Biochemist: The target is a YhbY family putative RNA-binding protein from Bacillota.

Target sequence: MLTNKQKKYLRSEAHSLNPIFQIGKDGTSTKQINSINDALKVKELIKVKLLGTCPQSINEVSIDICSKTRAEVVHIIGHTIILYKQSEKRIYKLP

Starting nanobody: DVQLQASGGGSVQAGGSLRLSCVASQNISIGAVLGWYRQVPGSQRERVALIVEDSTAYAGSVEGRFTISRDNAKNSIYLQMNNLKPEDSAVYYCRAWNNDEYWGQGTQVTVSS

A model of the two together, with the target as the first chain:
Amino acid sequence: MLTNKQKKYLRSEAHSLNPIFQIGKDGTSTKQINSINDALKVKELIKVKLLGTCPQSINEVSIDICSKTRAEVVHIIGHTIILYKQSEKRIYKLP
Amino acid sequence: DVQLQASGGGSVQAGGSLRLSCVASQNISIGAVLGWYRQVPGSQRERVALIVEDSTAYAGSVEGRFTISRDNAKNSIYLQMNNLKPEDSAVYYCRAWNNDEYWGQGTQVTVSS
Repeated sequence: MLTNKQKKYLRSEAHSLNPIFQIGKDGTSTKQINSINDALKVKELIKVKLLGTCPQSINEVSIDICSKTRAEVVHIIGHTIILYKQSEKRIYKLP
Repeated sequence: DVQLQASGGGSVQAGGSLRLSCVASQNISIGAVLGWYRQVPGSQRERVALIVEDSTAYAGSVEGRFTISRDNAKNSIYLQMNNLKPEDSAVYYCRAWNNDEYWGQGTQVTVSS
């Protein structure tokens, strides 16, 4: 479980990142969640954006992704979720 | 729909090299989740290599021997396979996630002792 200090660090690191996932009309399908999990293995820290067509709320999307990938929410701002999951590569050095 | 066309497979002696290519029919966004998978008959497809933007990850059994790369101008994904082993023999499939899932048709790699 990320500490507040770790979330602050990761939020700072995420500032320059662009979202690489858009959640649209199909919501958090199994294929979408599997691809998010694959991206977490590669990058550890990603942004996911909800489109206006998404039938789920941002909280519902966050819960579904995190429960199925074991990722943690770093921050939610507007329609964007910042997710973190440590990988074997240990890309980010958490404080 | 995006169509993925895989090629570059073949037969090679152990220790040899092959380079697989996968060409997409449309632009692949920089944020797409791209990868190579392999399957032997009777087994599940196994993830071999992933690339997202400029970052990569590999299955432990191929790390240090295989390199995934992309060429956005050619809408292509590559897998350079060095120091091939008989256990690398499989059908190799490219995969792209770009708002939906797309698979190539597969290309056979056979490595003989």

Every structure and binding outcome discussed here is a computational prediction, not a measurement.

With residues numbered sequentially along the nanobody, the first variant is p.Ala57Leu/p.Trp97Gly. What happens?

Structural biologist: Ala57, in CDR2, rests against target Val42. Trp97, in CDR3, lies across target Phe21, Lys31, Gln32 and Ser35 and hydrogen-bonds to Gln32. The pair gives a predicted gain and becomes the reference, the design we build on and compare against.

Leu57 reaches target Lys41 and Lys89 as well as Val42, while Gly97 only grazes Ser35. Binder Val33 moves from target Phe21 to Ser35 and Ala39, binder Asn99 bonds to target Gln32, and framework Tyr37 and Arg47 lose their bonds to target Asp38. The nanobody may settle better against the target helix, though neither substitution can take sole credit.

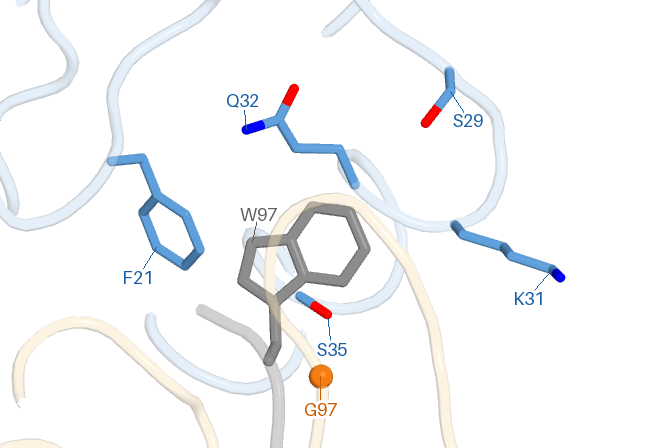
The p.Trp97Gly site, with the old side chain gray, the new residue orange, and target Phe21, Lys31, Gln32 and Ser35 blue. Each close-up shows one of several predicted models, with close polar atoms joined by dashes; the text follows the consensus of the predictions, so the two can differ.

Biochemist: What about p.Leu50Tyr/p.Asn99Trp?

Structural biologist: Leu50, in CDR2, sits against target Asp38 and Val42, and Asn99, in CDR3, has that hydrogen bond to target Gln32. This variant is far inferior by the score. It has no reliable binding pose, so crowding by the two aromatic rings is only a guess.

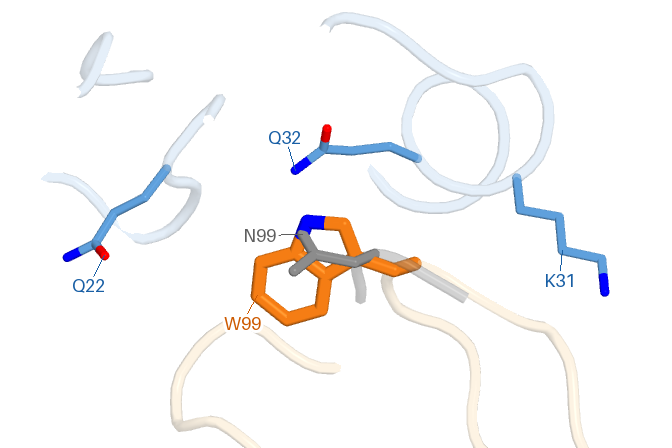
The p.Asn99Trp substitution beside target Gln22, Lys31 and Gln32.

Biochemist: And p.Asn99Val/p.Asp100Pro, both in CDR3?

Structural biologist: Asn99 bonds to target Gln32, and Asp100 forms a salt bridge with target Lys31. Replacing them is predicted to weaken binding greatly, and no dependable pose emerges. Neither new side chain can make those polar interactions, and proline may also distort the loop.

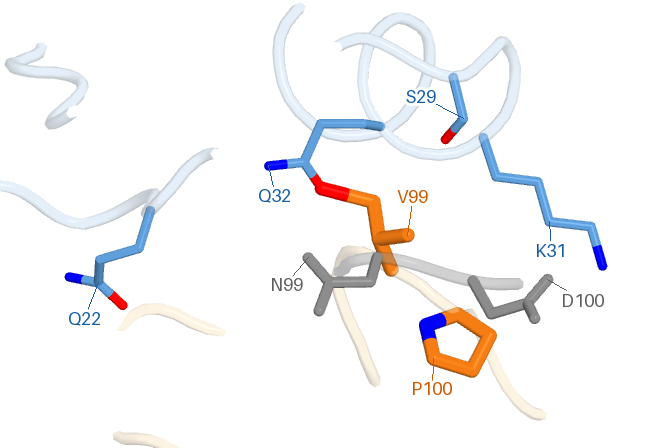
The p.Asn99Val/p.Asp100Pro pair with target Gln22, Ser29, Lys31 and Gln32.

Biochemist: How does p.Thr56Ala/p.Glu101Asp fare?

Structural biologist: Thr56, in CDR2, has a backbone hydrogen bond with target Lys89, and Glu101, in CDR3, leans on target Lys31. The variant outperforms the reference in silico and replaces it. Ala56 keeps the backbone bond, which evidently needs no threonine hydroxyl. The shorter Asp101 merely brushes target Lys31 and Ser35, and binder Val33 adds contact with target Asp38. Closer seating on the helix might help, but the contacts offer no clear explanation.

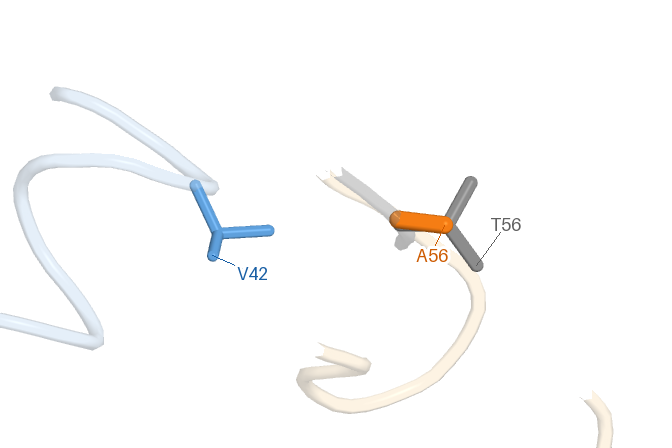
The p.Thr56Ala substitution near target Val42.

Biochemist: In CDR1, what does p.Ala32Lys/p.Val33Ile do?

Structural biologist: Ala32 touches target Phe21, and Val33 fits against target Ser35, Asp38 and Ala39. The result is a large predicted loss. Both new residues keep those partners, and Ile33 also reaches Phe21, so the contacts do not explain it. Possibly the extra bulk, or a charge beside a hydrophobic ring, is costly.

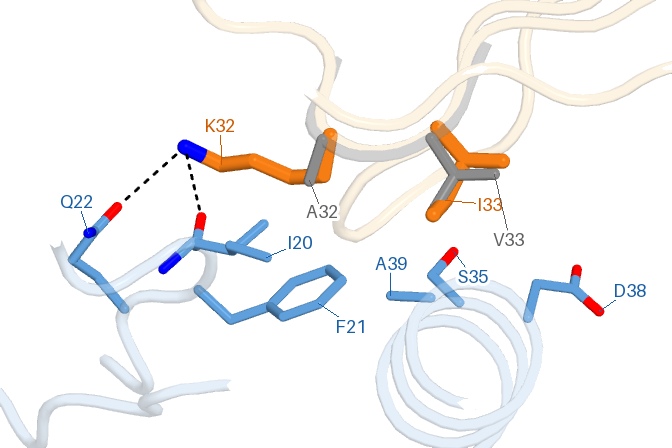
The p.Ala32Lys/p.Val33Ile pair with target Phe21, Ser35, Asp38 and Ala39.

Biochemist: What about p.Glu53Leu on its own?

Structural biologist: Glu53, in CDR2, lies against target Ile20 and forms a salt bridge with target Lys43. Leucine is predicted to be very harmful, and the nanobody can no longer be placed with confidence. Leucine could suit Ile20 but cannot pair with lysine, which suggests that the negative charge matters.

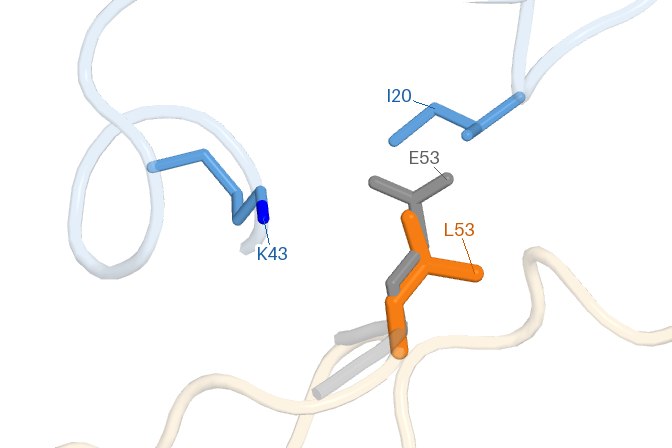
The p.Glu53Leu substitution with target Ile20 and Lys43.

Biochemist: Staying in CDR2, how about p.Val52Ile/p.Ser55Asp?

Structural biologist: Val52 nestles among target Ala39, Val42 and Lys43, while Ser55 only skims target Val42, Lys43 and Lys89. The variant underperforms badly in silico. Ile52 adds target Ile20, and Asp55 forms a salt bridge with Lys43, but CDR1 contacts shift: binder Ala32 loses target Phe21, and binder Val33 trades target Asp38 and Ala39 for Phe21. The local additions seem to come at the expense of the fit elsewhere.

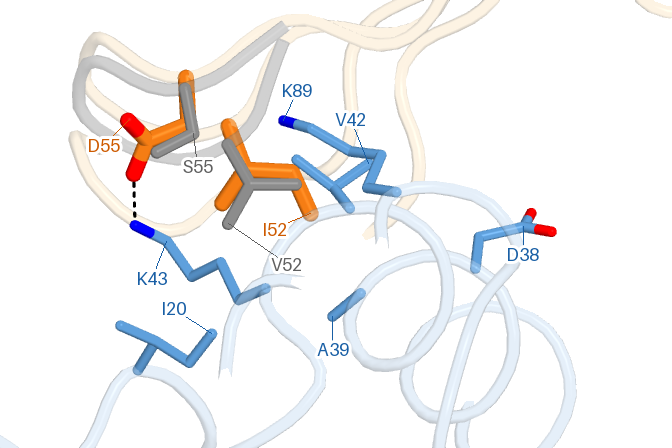
The p.Val52Ile/p.Ser55Asp pair with target Ile20, Ala39, Val42, Lys43 and Lys89.

Biochemist: What comes of p.Arg95Tyr/p.Asn98Arg in CDR3?

Structural biologist: Arg95 makes a hydrogen bond to target Ser35 and a salt bridge with target Asp38. Asn98 has only glancing contact with target Phe21, Lys31, Gln32 and Ser35. The predicted loss is large. Tyr95 just grazes Ser35, and Arg98 engages no more than the asparagine does. The likely problem is that polar bonds disappear with nothing to replace them.

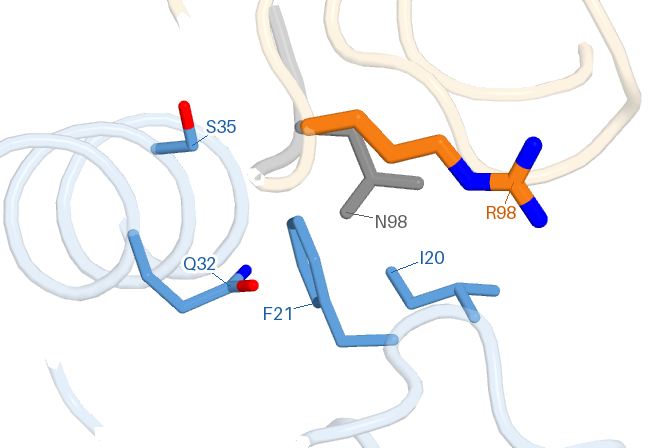
The p.Asn98Arg substitution with target Ile20, Phe21, Gln32 and Ser35.

Biochemist: And p.Leu50Tyr/p.Val52Thr?

Structural biologist: Leu50 covers target Asp38 and Val42, and Val52 covers target Ala39, Val42 and Lys43. Changing both is predicted to weaken binding sharply, leaving no trustworthy pose. A bulky ring and a polar hydroxyl probably spoil the hydrophobic fit around Val42, although their effects cannot be separated.

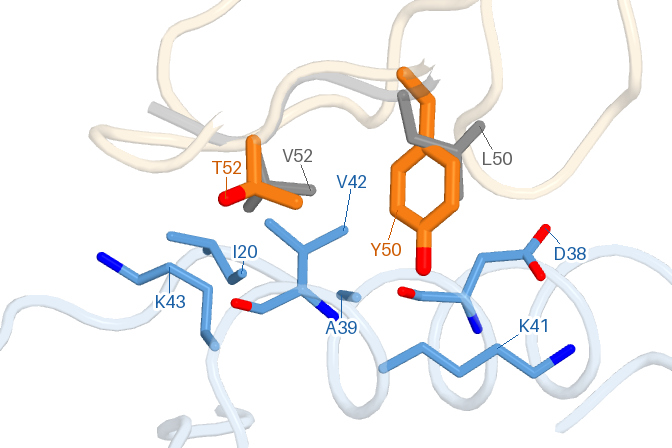
The p.Leu50Tyr/p.Val52Thr pair overlaid on the reference pose, with target Asp38, Ala39, Val42 and Lys43.

Biochemist: What does p.Arg95Tyr do alone?

Structural biologist: It again removes the arginine that bonds to target Ser35 and Asp38. The variant is inferior by the score, though less so than with p.Asn98Arg added. Tyr95 hardly reaches Ser35, and binder Asn98 gains a backbone hydrogen bond with that serine, apparently too little to compensate. The comparison suggests that Arg98 carries its own cost, at least alongside Tyr95.

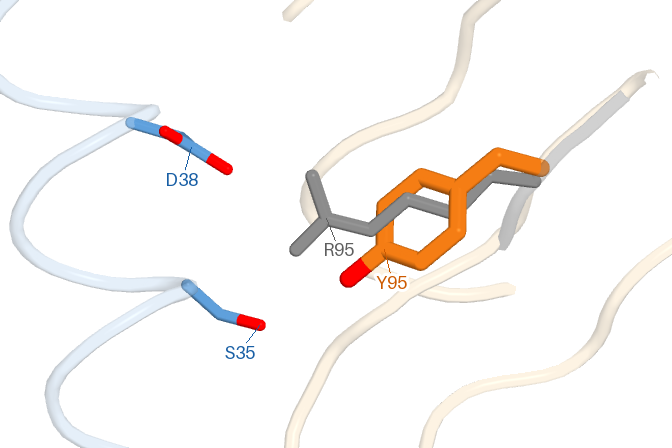
The p.Arg95Tyr substitution with target Ser35 and Asp38.

Biochemist: How about p.Val52Tyr?

Structural biologist: Val52 sits against the target helix at Ala39, Val42 and Lys43. Tyrosine brings a large predicted loss, and the pose is too uncertain to give contacts. This time position 52 is isolated, and the simplest inference is that a site suited to valine has no room for an aromatic ring.

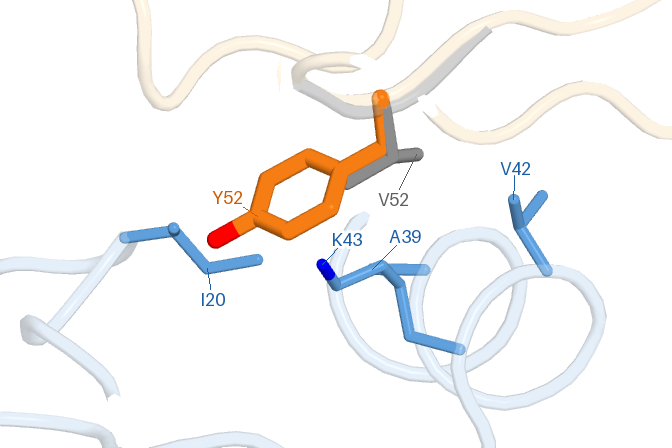
The p.Val52Tyr substitution overlaid on the reference pose, with target Ile20, Ala39, Val42 and Lys43.

Biochemist: What happens with p.Glu53Tyr/p.Asp101Glu?

Structural biologist: Glu53 contacts target Ile20 and pairs with target Lys43, while Asp101 lightly touches target Lys31 and Ser35. The variant is far inferior by the score and has no convincing pose. Since Glu101 simply restores the starting residue, the lost charge at 53 is the likelier cause, consistent with p.Glu53Leu.

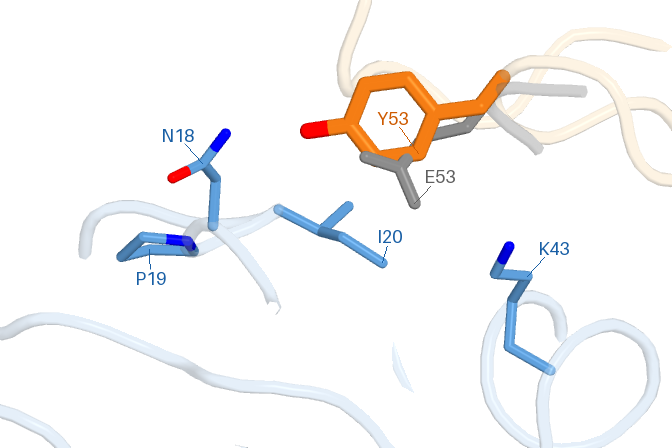
The p.Glu53Tyr substitution with target Asn18, Pro19, Ile20 and Lys43.

Biochemist: And p.Ala56Tyr/p.Arg95Leu?

Structural biologist: Ala56 has the backbone bond with target Lys89, and Arg95 holds target Ser35 and Asp38. Together the substitutions are predicted to be very harmful, with no reliable placement of the nanobody. Leucine cannot supply arginine's polar bonds, and tyrosine may crowd CDR2. Either could be responsible.

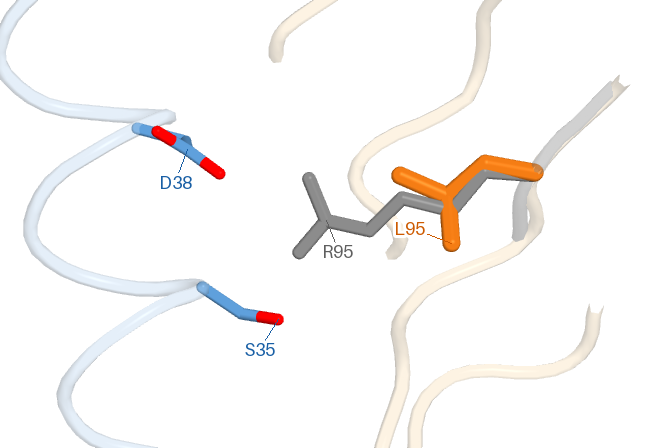
The p.Arg95Leu substitution overlaid on the reference pose, with target Ser35 and Asp38.

Biochemist: What does p.Gly31Phe do?

Structural biologist: Gly31, in CDR1, makes no consistent contact with the target. The substitution is predicted to strengthen binding, and this variant becomes the reference. Phe31 has no lasting target contact either, so the interface does not explain the gain. Replacing a flexible glycine might steady the loop carrying binder Ala32 and Val33, but that is speculation.

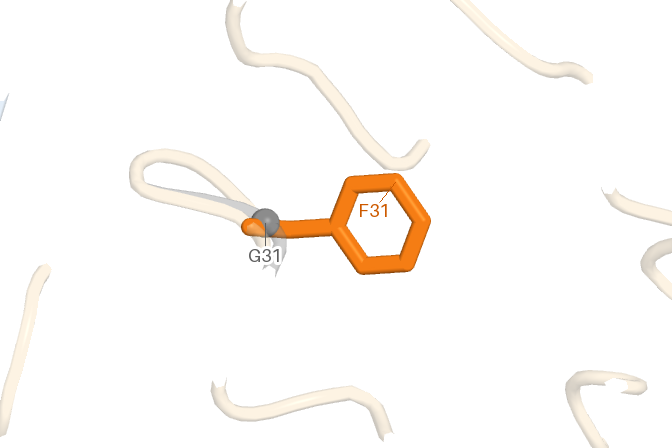
The p.Gly31Phe substitution, with no target residue near enough to be drawn.

Biochemist: How does p.Ser29Asp/p.Asn99Gln compare?

Structural biologist: The binder's Ser29, in CDR1, has no regular target partner. Asn99 has a backbone hydrogen bond with the target's own Ser29, plus its bond to target Gln32. The variant is about level by the score, so the reference stays. Asp29 remains unengaged, while Gln99 keeps the backbone bond and swaps Gln32 for target Asp26. Binder Asn98 takes over Gln32, and binder Asp100 loses its salt bridge with target Lys31. These exchanges plausibly cancel out.

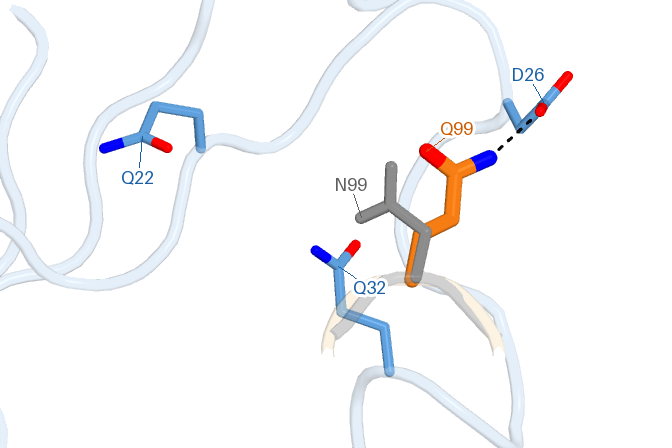
The p.Asn99Gln substitution with target Gln22, Asp26 and Gln32.

Biochemist: What about p.Leu50His/p.Arg95Glu?

Structural biologist: Leu50 rests on target Asp38 and Val42, and Arg95 bonds to target Ser35 and Asp38. This variant underperforms severely in silico, and its pose is unresolved. Glutamate would be expected to repel Asp38, and histidine is probably a poorer partner than leucine for Val42.

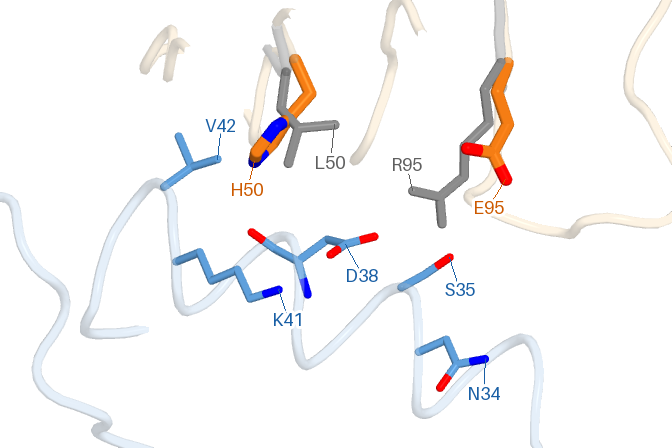
The p.Leu50His/p.Arg95Glu pair overlaid on the reference pose, with target Ser35, Asp38, Lys41 and Val42.

Biochemist: And p.Arg95Gln/p.Gly97Ser?

Structural biologist: Arg95 has its bonds to target Ser35 and Asp38, and Gly97 scarcely meets Ser35. The pair is predicted to be harmless but no improvement, so it is not kept. Gln95 makes no persistent target contact, and binder Asn99 loses its bond to target Gln32, but Ser97 now hydrogen-bonds to Ser35. That bond may offset the missing arginine, or glutamine may simply be easier to accommodate than the other replacements.

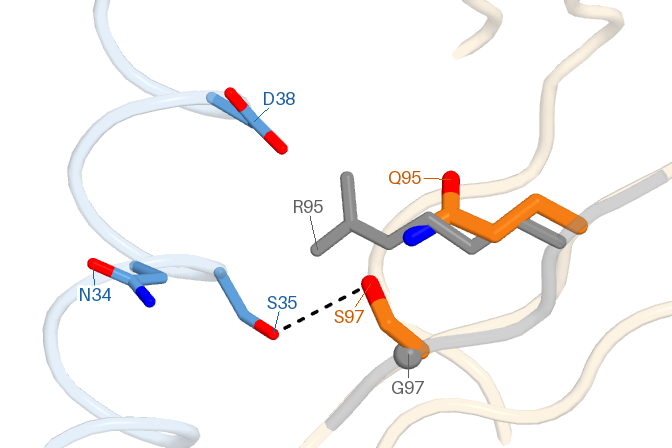
The p.Arg95Gln/p.Gly97Ser pair with target Asn34, Ser35 and Asp38.

Biochemist: Which design comes out best overall?

Structural biologist: The one carrying p.Gly31Phe/p.Thr56Ala/p.Ala57Leu/p.Trp97Gly/p.Glu101Asp. It is far superior to the starting nanobody by the score, and its interface is predicted with confidence.

Final sequence: DVQLQASGGGSVQAGGSLRLSCVASQNISIFAVLGWYRQVPGSQRERVALIVEDSALYAGSVEGRFTISRDNAKNSIYLQMNNLKPEDSAVYYCRAGNNDDYWGQGTQVTVSS

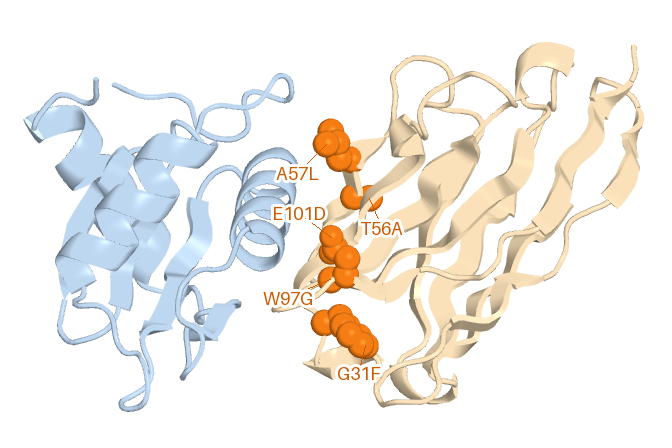
The whole final complex, with the target pale blue, the binder pale orange and the side chains that differ from the start as orange spheres.

Biochemist: So what does this target want from a binder?

Structural biologist: The predictions favor compact aliphatic side chains along the target helix from Ser35 to Lys43. Binder Val33, Leu50, Val52 and Leu57 supply them, the last three converging on target Val42, while binder Ala32 meets target Phe21.

Around that patch they favor complementary polar partners: binder Glu53 for target Lys43, Arg95 for target Ser35 and Asp38, Asn99 for target Ser29 and Gln32, and Asp100 for target Lys31. Alanine at 56 suffices for the backbone bond with target Lys89. The CDR3 bonds appear negotiable, since some are lost without predicted cost in variants that form others. A small residue at 97 suits the modelled interface, and Phe31 helps without a steady contact.

The predictions argue against an aromatic ring at 52, leucine or tyrosine in place of the acid at 53, and tyrosine at 95. With less certainty, because these substitutions come in pairs, they also disfavor rings at 50, larger residues at 32 and 33, Ile52 with Asp55, leucine or glutamate at 95, and hydrophobic replacements at 99 and 100. Above all, they favor preserving the close fit on the helix over adding bulk to reach more of the target.